The target was a HigA family addiction module antidote protein from Aurantimonadaceae, possibly a single domain of it, and the binder was a nanobody. All structures and binding effects described here were inferred by computation, not observed.

Target sequence: MPSFARPIHPGEYLREEYLVPLGLSAGSLARRLSLPRTRIERIVKKEVGISSDTALRLGRYFGTRQQFWTNFQHAYELETGARTLAGELEAITPRSEEQGAA

Starting nanobody, numbered sequentially along the chain: QVQLVESGGGSVQAGGSLRLSCAASGYTSSIKLYGWFRQAPGKEREGVAALDLRGGRTYYADSVKGRFTVSLDNAKNTVYLQMNSLKPEDTALYYCAATDPPLGGIINPLLMDYWGQGTQVTVSA

Structure prediction before any mutation:
């Protein structure tokens, strides 16, 4: 089960798979990305997501493909959103199931 | 620039076995994880198995643990999915995928860099 247990925040992934193994602090990474220290700190603390601006810089610095970090953020948002919004989504009638749909 | 080509799909009765292959070519030296996904009609694509190349660790969906095994032949750049004790609910289009970043046990279609075109597996009762 690749990601069934719980959604993994992209900041947790960044911290555990890149910062820790490479011995990089959030401040050190922020400096290399030309970003404020607090931007990276909040991401790795899972307080905010990764914006497209930050995602592009991460991709350049770590050599991942350009859209990897934005896709990670989107996957996280969809997985958490599906869990949080399940009841509200079930209340929406798909257009194909509406009376009088053309 | 990696190309993935699956093969080995087919029809089998419940309880049978199949082995899927995924031949990788191109810049394969950068790949850190191979994964198998499947999509049944009317359902979303789901992760089935993965092989993380950094430590050779394998991961499986709960529904296939103990029945499916993923492996890699480095010399051929070919990933296999051995599927044993097949059930009708395993019927799906199976896809090979690969990604550059190491993912560990995080297997999500949005995180895969490269995809094959899929191979059909049909398991009859």
């Amino acid at each position: 089960m690749p990601s069934f247990a719980r959604p993994i925040h992209p900041g947790e992934y960044l911290r555990e798979e890149y910062l820790v193994p490479l011995g990089l602090s959030a401040g050190s990474l922020a400096r290399r990305l030309s970003l404020p220290r607090t931007r990276i700190e909040r991401i790795v603390k899972k307080e905010v997501g990764i914006s497209s601006d930050t995602a592009l810089r991460l991709g350049r610095y770590f050599g991942t493909r350009q859209q990897f970090w934005t896709n990670f953020q989107h996957a996280y948002e969809l997985e958490t959103g599906a869990r949080t919004l399940a009841g509200e989504l079930e209340a929406i009638t798909p257009r194909s199931e509406e009376q009088g749909a053309a | 620039q990696v190309q993935l080509v699956e093969s080995g799909g087919g029809s089998v009765q419940a309880g049978g076995s199949l082995r899927l292959s995924c031949a990788a070519s191109g810049y394969t030296s950068s790949i850190k994880l191979y994964g198998w996904f499947r999509q049944a009609p009317g359902k979303e694509r789901e992760g089935v198995a993965a092989l993380d190349l950094r430590g050779g660790r394998t991961y499986y969906a709960d529904s296939v643990k103990g029945r499916f095994t993923v492996s890699l032949d480095n010399a051929k750049n070919t990933v296999y999915l051995q599927m044993n004790s097949l059930k009708p609910e395993d019927t799906a289009l199976y896809y090979c995928a690969a990604t550059d970043p190491p993912l560990g046990g995080i297997i999500n279609p949005l995180l895969m860099d490269y995809w094959g075109q899929g191979t059909q597996v049909t398991v009859s009762a």

The nanobody sat on the target mainly through CDR3, which lay against helical residues including Tyr13, Phe68 and Phe72 and reached the N-terminal loop. Salt bridges joined binder Arg54 to target Glu17 and binder Asp113 to target Arg65. Every edit below was to the binder, made on the best design so far, the parent sequence.

## Candidate 1: Gly105→Arg

Gly105, in CDR3, grazed target Pro2. The Gly105→Arg variant showed much poorer predicted binding. It had no reliable pose, perhaps because a long side chain could not fit where glycine had none.

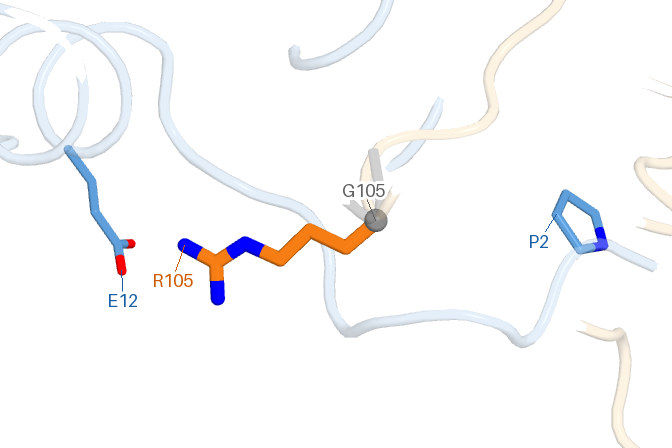
Gly105→Arg near target Pro2 and Glu12, with the old residue gray, the new one orange and target residues blue. Only one of the repeated predictions is pictured each time, with dashes for its possible hydrogen bonds; some don't hold up in repeat predictions, and the text doesn't count them.

## Candidate 2: Arg54→Leu/Asn108→Arg

Arg54, in CDR2, paired with target Glu17, while Asn108, in CDR3, brushed target Ala75. With both edits, predicted binding went down sharply, and the complex could not be modelled confidently. Losing the salt bridge or adding arginine's bulk could have been responsible.

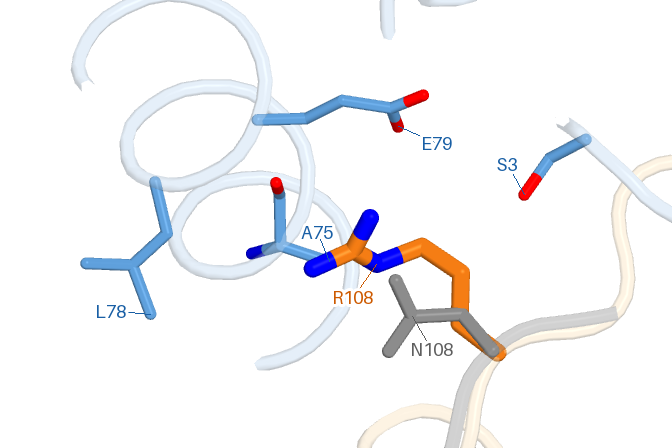
Asn108→Arg, overlaid on the parent pose, with target Ser3, Ala75, Leu78 and Glu79.

## Candidate 3: Pro101→Leu

Pro101, in CDR3, rested on target Thr64 and Phe68. Relative to the parent sequence, Pro101→Leu seemed to leave predicted complex formation about the same. Leucine kept Phe68 but lost Thr64, and binder Leu110 gained packing on target Asn71. The proline ring appeared dispensable, but the edit was not kept.

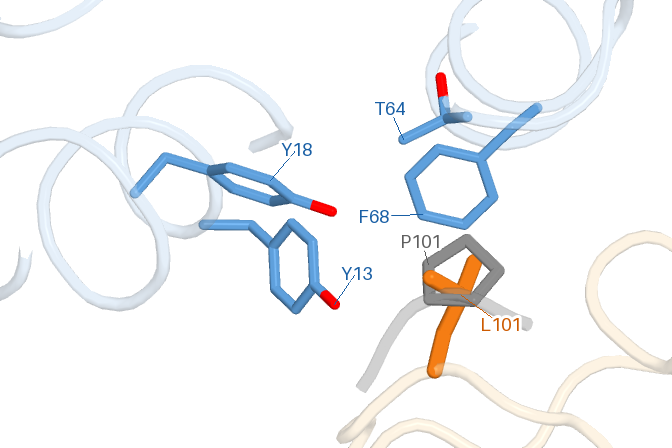
Pro101→Leu with target Tyr13, Tyr18, Thr64 and Phe68.

## Candidate 4: Ile106→Leu

Ile106, in CDR3, lay against target Ile8 and Phe72. Due to Ile106→Leu, the modelled interaction was severely undermined, leaving no dependable pose. Since the two residues are isomers, shape probably mattered beyond hydrophobicity alone.

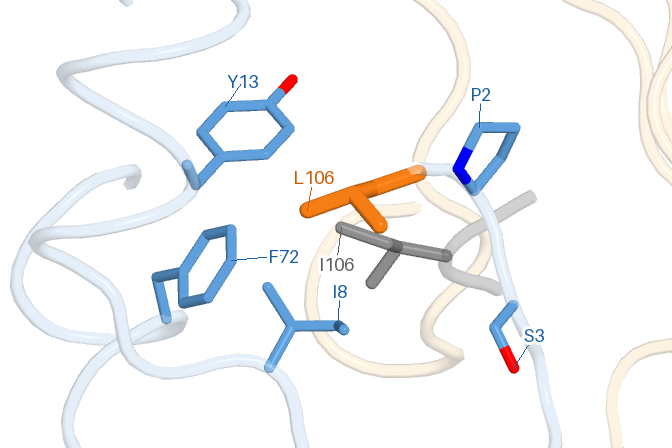
Ile106→Leu with target Pro2, Ser3, Ile8, Tyr13 and Phe72.

## Candidate 5: Leu111→Pro

Leu111, in CDR3, covered target Phe68, Asn71 and Phe72. The Leu111→Pro variant's predicted binding fell far short of the parent's, and its placement was uncertain. Proline likely lacked the reach to cover this aromatic patch and may have distorted the loop.

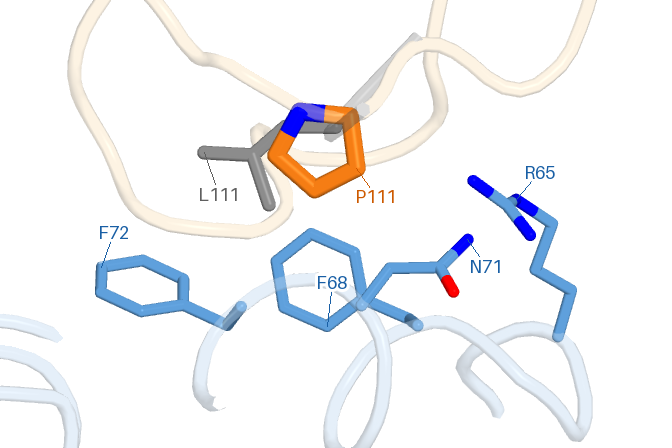
Leu111→Pro, overlaid on the parent pose, with target Arg65, Phe68, Asn71 and Phe72.

## Candidate 6: Pro102→Phe

The backbone of Pro102, in CDR3, hydrogen-bonded to target Tyr13. The Pro102→Phe variant showed far poorer computed binding, without a trustworthy pose. Proline's compact, rigid ring may have positioned the backbone for that bond.

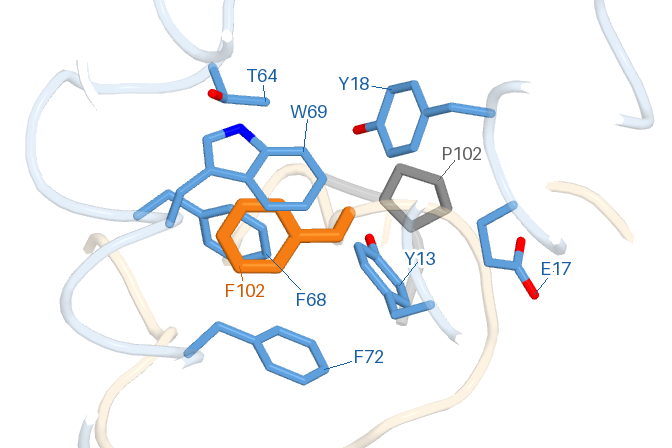
Pro102→Phe, overlaid on the parent pose, with target residues including Tyr13, Phe68 and Trp69.

## Candidate 7: Pro101→Gly/Ile107→Leu

Pro101 contacted target Thr64 and Phe68, and Ile107, also in CDR3, contacted target Pro2. With this pair, predicted binding dropped steeply and no credible pose emerged. Glycine may have loosened the loop, or leucine may have fitted badly.

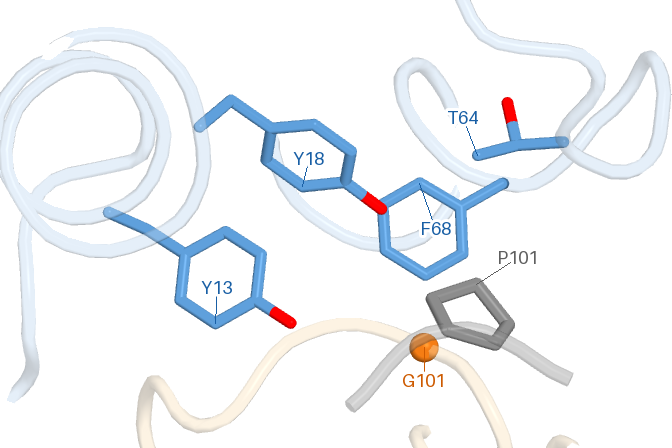
Pro101→Gly with target Tyr13, Tyr18, Thr64 and Phe68.

## Candidate 8: Asp113→Gly

Asp113, late in CDR3, leaned on target Arg65 and formed a salt bridge with it. Relative to the parent sequence, Asp113→Gly was predicted to strongly disfavor complex formation. The pose became unreliable, plausibly because glycine offered the arginine neither a side chain nor a countercharge.

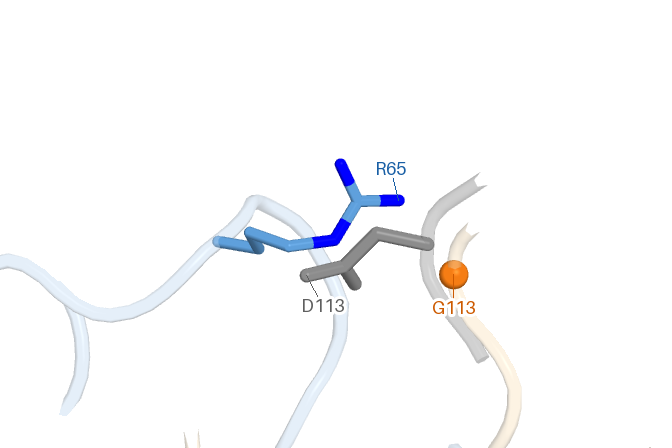
Asp113→Gly with target Arg65.

## Candidate 9: Ile106→Phe/Leu111→Thr

Ile106 met target Ile8 and Phe72, while Leu111 met target Phe68, Asn71 and Phe72. Due to these edits, the predicted interaction was badly undermined, with no well-defined complex. Both altered the packing around Phe72, so this candidate could not separate their effects.

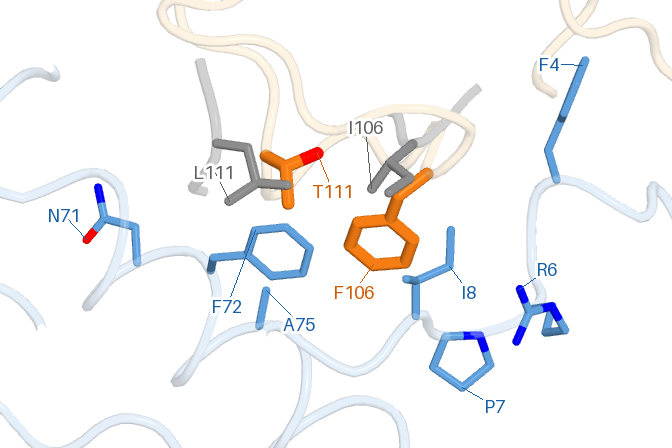
Ile106→Phe/Leu111→Thr with target residues including Ile8, Asn71 and Phe72.

## Candidate 10: Pro102→His/Leu111→Val

Pro102 supplied the backbone bond to target Tyr13, and Leu111 lay across target Phe68, Asn71 and Phe72. The variant's modelled binding greatly underperformed the parent's, and its pose was doubtful. Either losing proline's rigidity or shortening the leucine could have explained this.

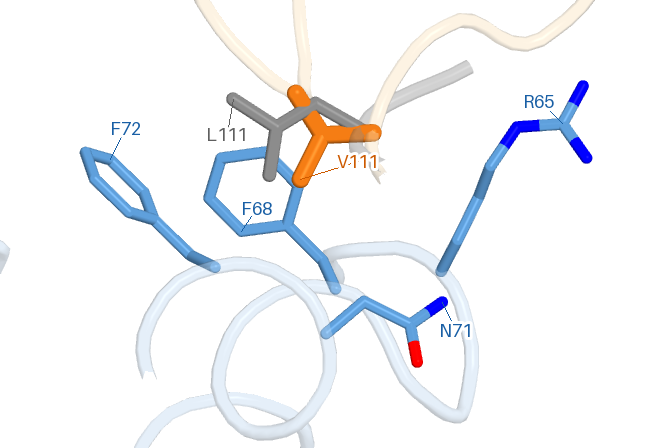
Leu111→Val with target Arg65, Phe68, Asn71 and Phe72.

## Candidate 11: Pro101→Ala

Pro101 still sat against target Thr64 and Phe68. The Pro101→Ala variant showed better predicted binding and became the parent sequence. Alanine kept only Phe68, and binder Leu110 lost its packing on target His74, so the contacts did not explain the gain. A small side chain without proline's constraint may have let the loop settle.

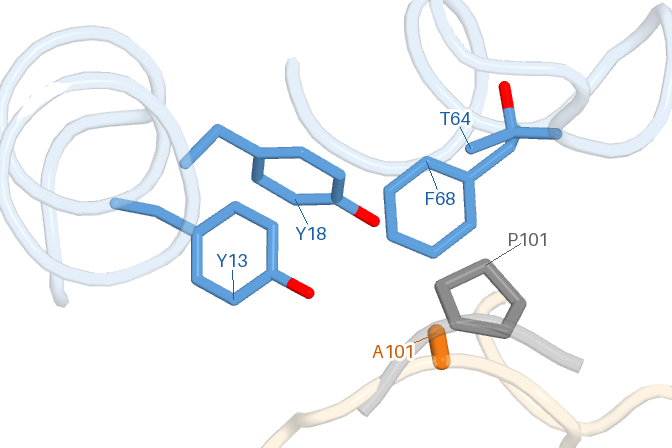
Pro101→Ala with target Tyr13, Tyr18, Thr64 and Phe68.

## Candidate 12: Ile107→Val/Asp113→Glu

In this parent, Ile107 touched target Phe4, and Asp113 was salt-bridged to target Arg65. With the two edits, predicted binding went up, and both were carried forward. Val107 stayed on Phe4, and Glu113 lay against Arg65 without the salt bridge. Binder Leu110 regained target His74, and the binder's Leu111 backbone gained a hydrogen bond to Arg65. The loop may have seated better, though neither edit could be credited alone.

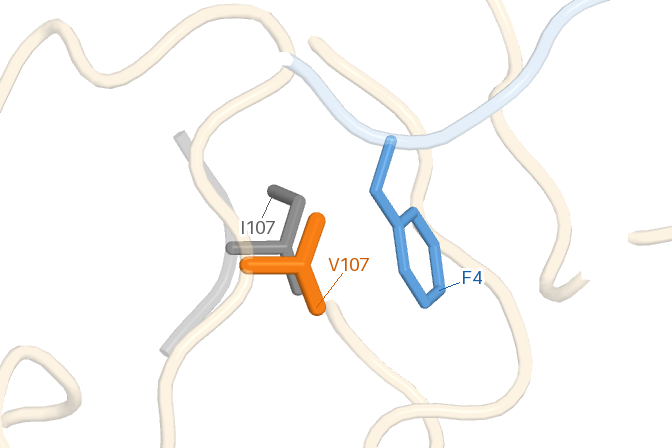
Ile107→Val with target Phe4.

## Candidate 13: Ile106→Phe

Ile106 now contacted target Ile8, Tyr13 and Phe72. Relative to the parent sequence, Ile106→Phe seemed to favor complex formation in the prediction, and it was carried forward. The ring left Tyr13 but spread across target Pro7, Ile8, Phe72, Ala75, Tyr76 and Glu79, probably filling this largely hydrophobic pocket more fully.

Binder Asn108 gained a hydrogen bond to target Glu79, and binder Leu111 reached target Ala75. Binder Ala50 replaced Ala61 against target Phe4, while binder Leu103 lost target Phe68. The result cast suspicion on Leu111→Thr in candidate 9, although the parents differed.

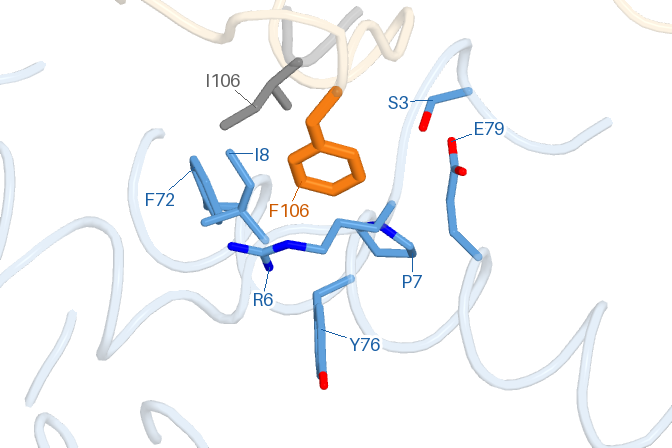
Ile106→Phe with target residues including Pro7, Ile8, Phe72, Tyr76 and Glu79.

## Candidate 14: Leu110→Asn

Leu110, in CDR3, rested on target His74 and Ala75, its backbone hydrogen-bonded to target Asn71. Due to Leu110→Asn, the computed interaction was greatly weakened. Asparagine kept only Ala75, and binder Leu111 lost its own contact with that residue. A polar amide was apparently a poor substitute for leucine's nonpolar bulk against this helix.

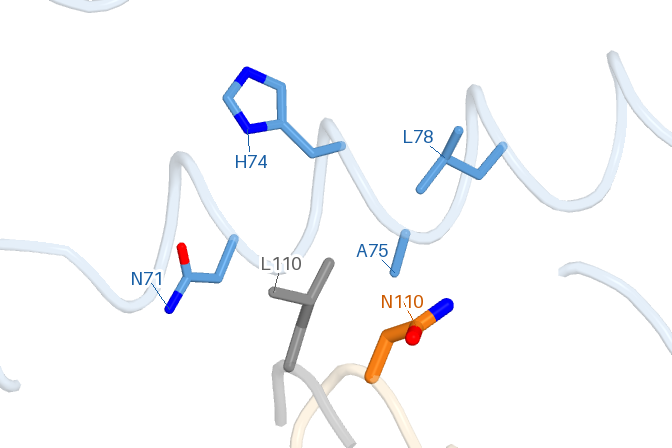
Leu110→Asn with target Asn71, His74, Ala75 and Leu78.

## Candidate 15: Gly105→Trp/Leu111→Val

Gly105 now made backbone-to-backbone hydrogen bonds with target Phe4 and Ala5, while Leu111 contacted target Asn71, Phe72 and Ala75. The variant's predicted binding trailed the parent's by far, and it could not be placed reliably. Tryptophan may have obstructed the backbone pairing, valine may have been too short, or both.

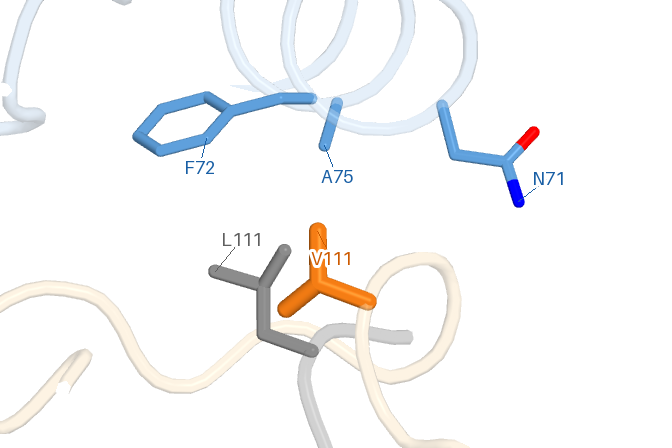
Leu111→Val with target Asn71, Phe72 and Ala75.

## Candidate 16: Leu103→Phe

Leu103, in CDR3, only skimmed target Ile8, Tyr13 and Phe72. The Leu103→Phe variant showed much poorer predicted binding. Phenylalanine settled against Tyr13, and binder Asp100 gained a salt bridge to target Arg65. These added contacts did not account for the loss, though the ring may have strained the loop.

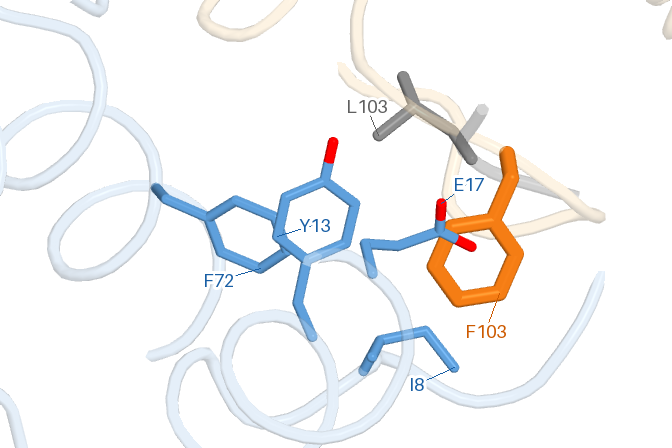
Leu103→Phe with target Ile8, Tyr13, Glu17 and Phe72.

## Candidate 17: Tyr59→Leu

Tyr59, in CDR2, lay against target Phe4. With Tyr59→Leu, predicted binding went down. Leucine still touched Phe4, but binder Gly105 lost its backbone bonds to target Phe4 and Ala5, and binder Leu111 lost target Ala75. Tyrosine's ring may have held the target's N-terminal loop in position for pairing with CDR3.

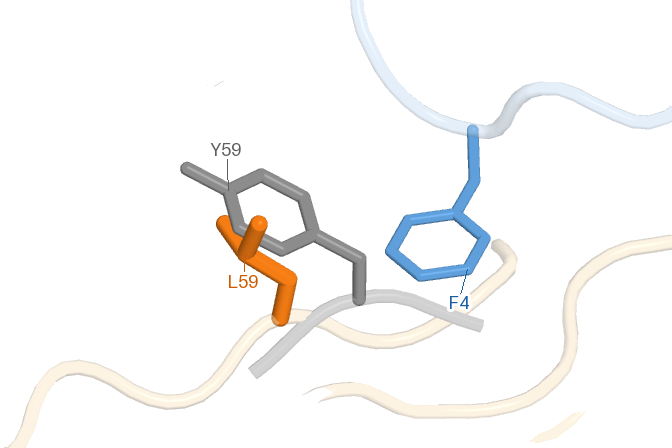
Tyr59→Leu with target Phe4.

## The final design and the target's preferences

The best design was candidate 13, carrying Pro101→Ala/Ile106→Phe/Ile107→Val/Asp113→Glu. It was predicted to bind far better than the start, with a confidently modelled interface.

Final sequence: QVQLVESGGGSVQAGGSLRLSCAASGYTSSIKLYGWFRQAPGKEREGVAALDLRGGRTYYADSVKGRFTVSLDNAKNTVYLQMNSLKPEDTALYYCAATDAPLGGFVNPLLMEYWGQGTQVTVSA

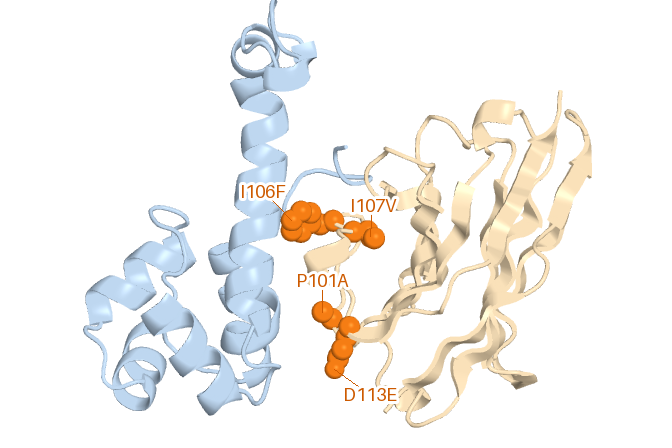
The final complex, with the target pale blue, the binder pale orange and side chains differing from the start as orange spheres.

The predictions favored a closely fitted hydrophobic core in CDR3: an aromatic ring at binder position 106 between target Ile8, Phe72 and Tyr76, and leucines at 110 and 111 along the helix from target Asn71 to Ala75. They also favored binder Gly105 pairing with the target's N-terminal backbone, binder Tyr59 and Val107 against target Phe4, a small alanine at 101 on target Phe68, and binder Pro102 bonding to target Tyr13.

Around this core, the favored design kept binder Arg54 opposite target Glu17, Asn108 beside target Glu79 and an acidic residue at 113 against target Arg65, although Arg54, Asn108, Val107 and Glu113 were never tested in isolation. The predictions argued against extra bulk at binder positions 102, 103 and 105, shorter or polar residues at 110 and 111, leucine at 59 or 106, and glycine at 113.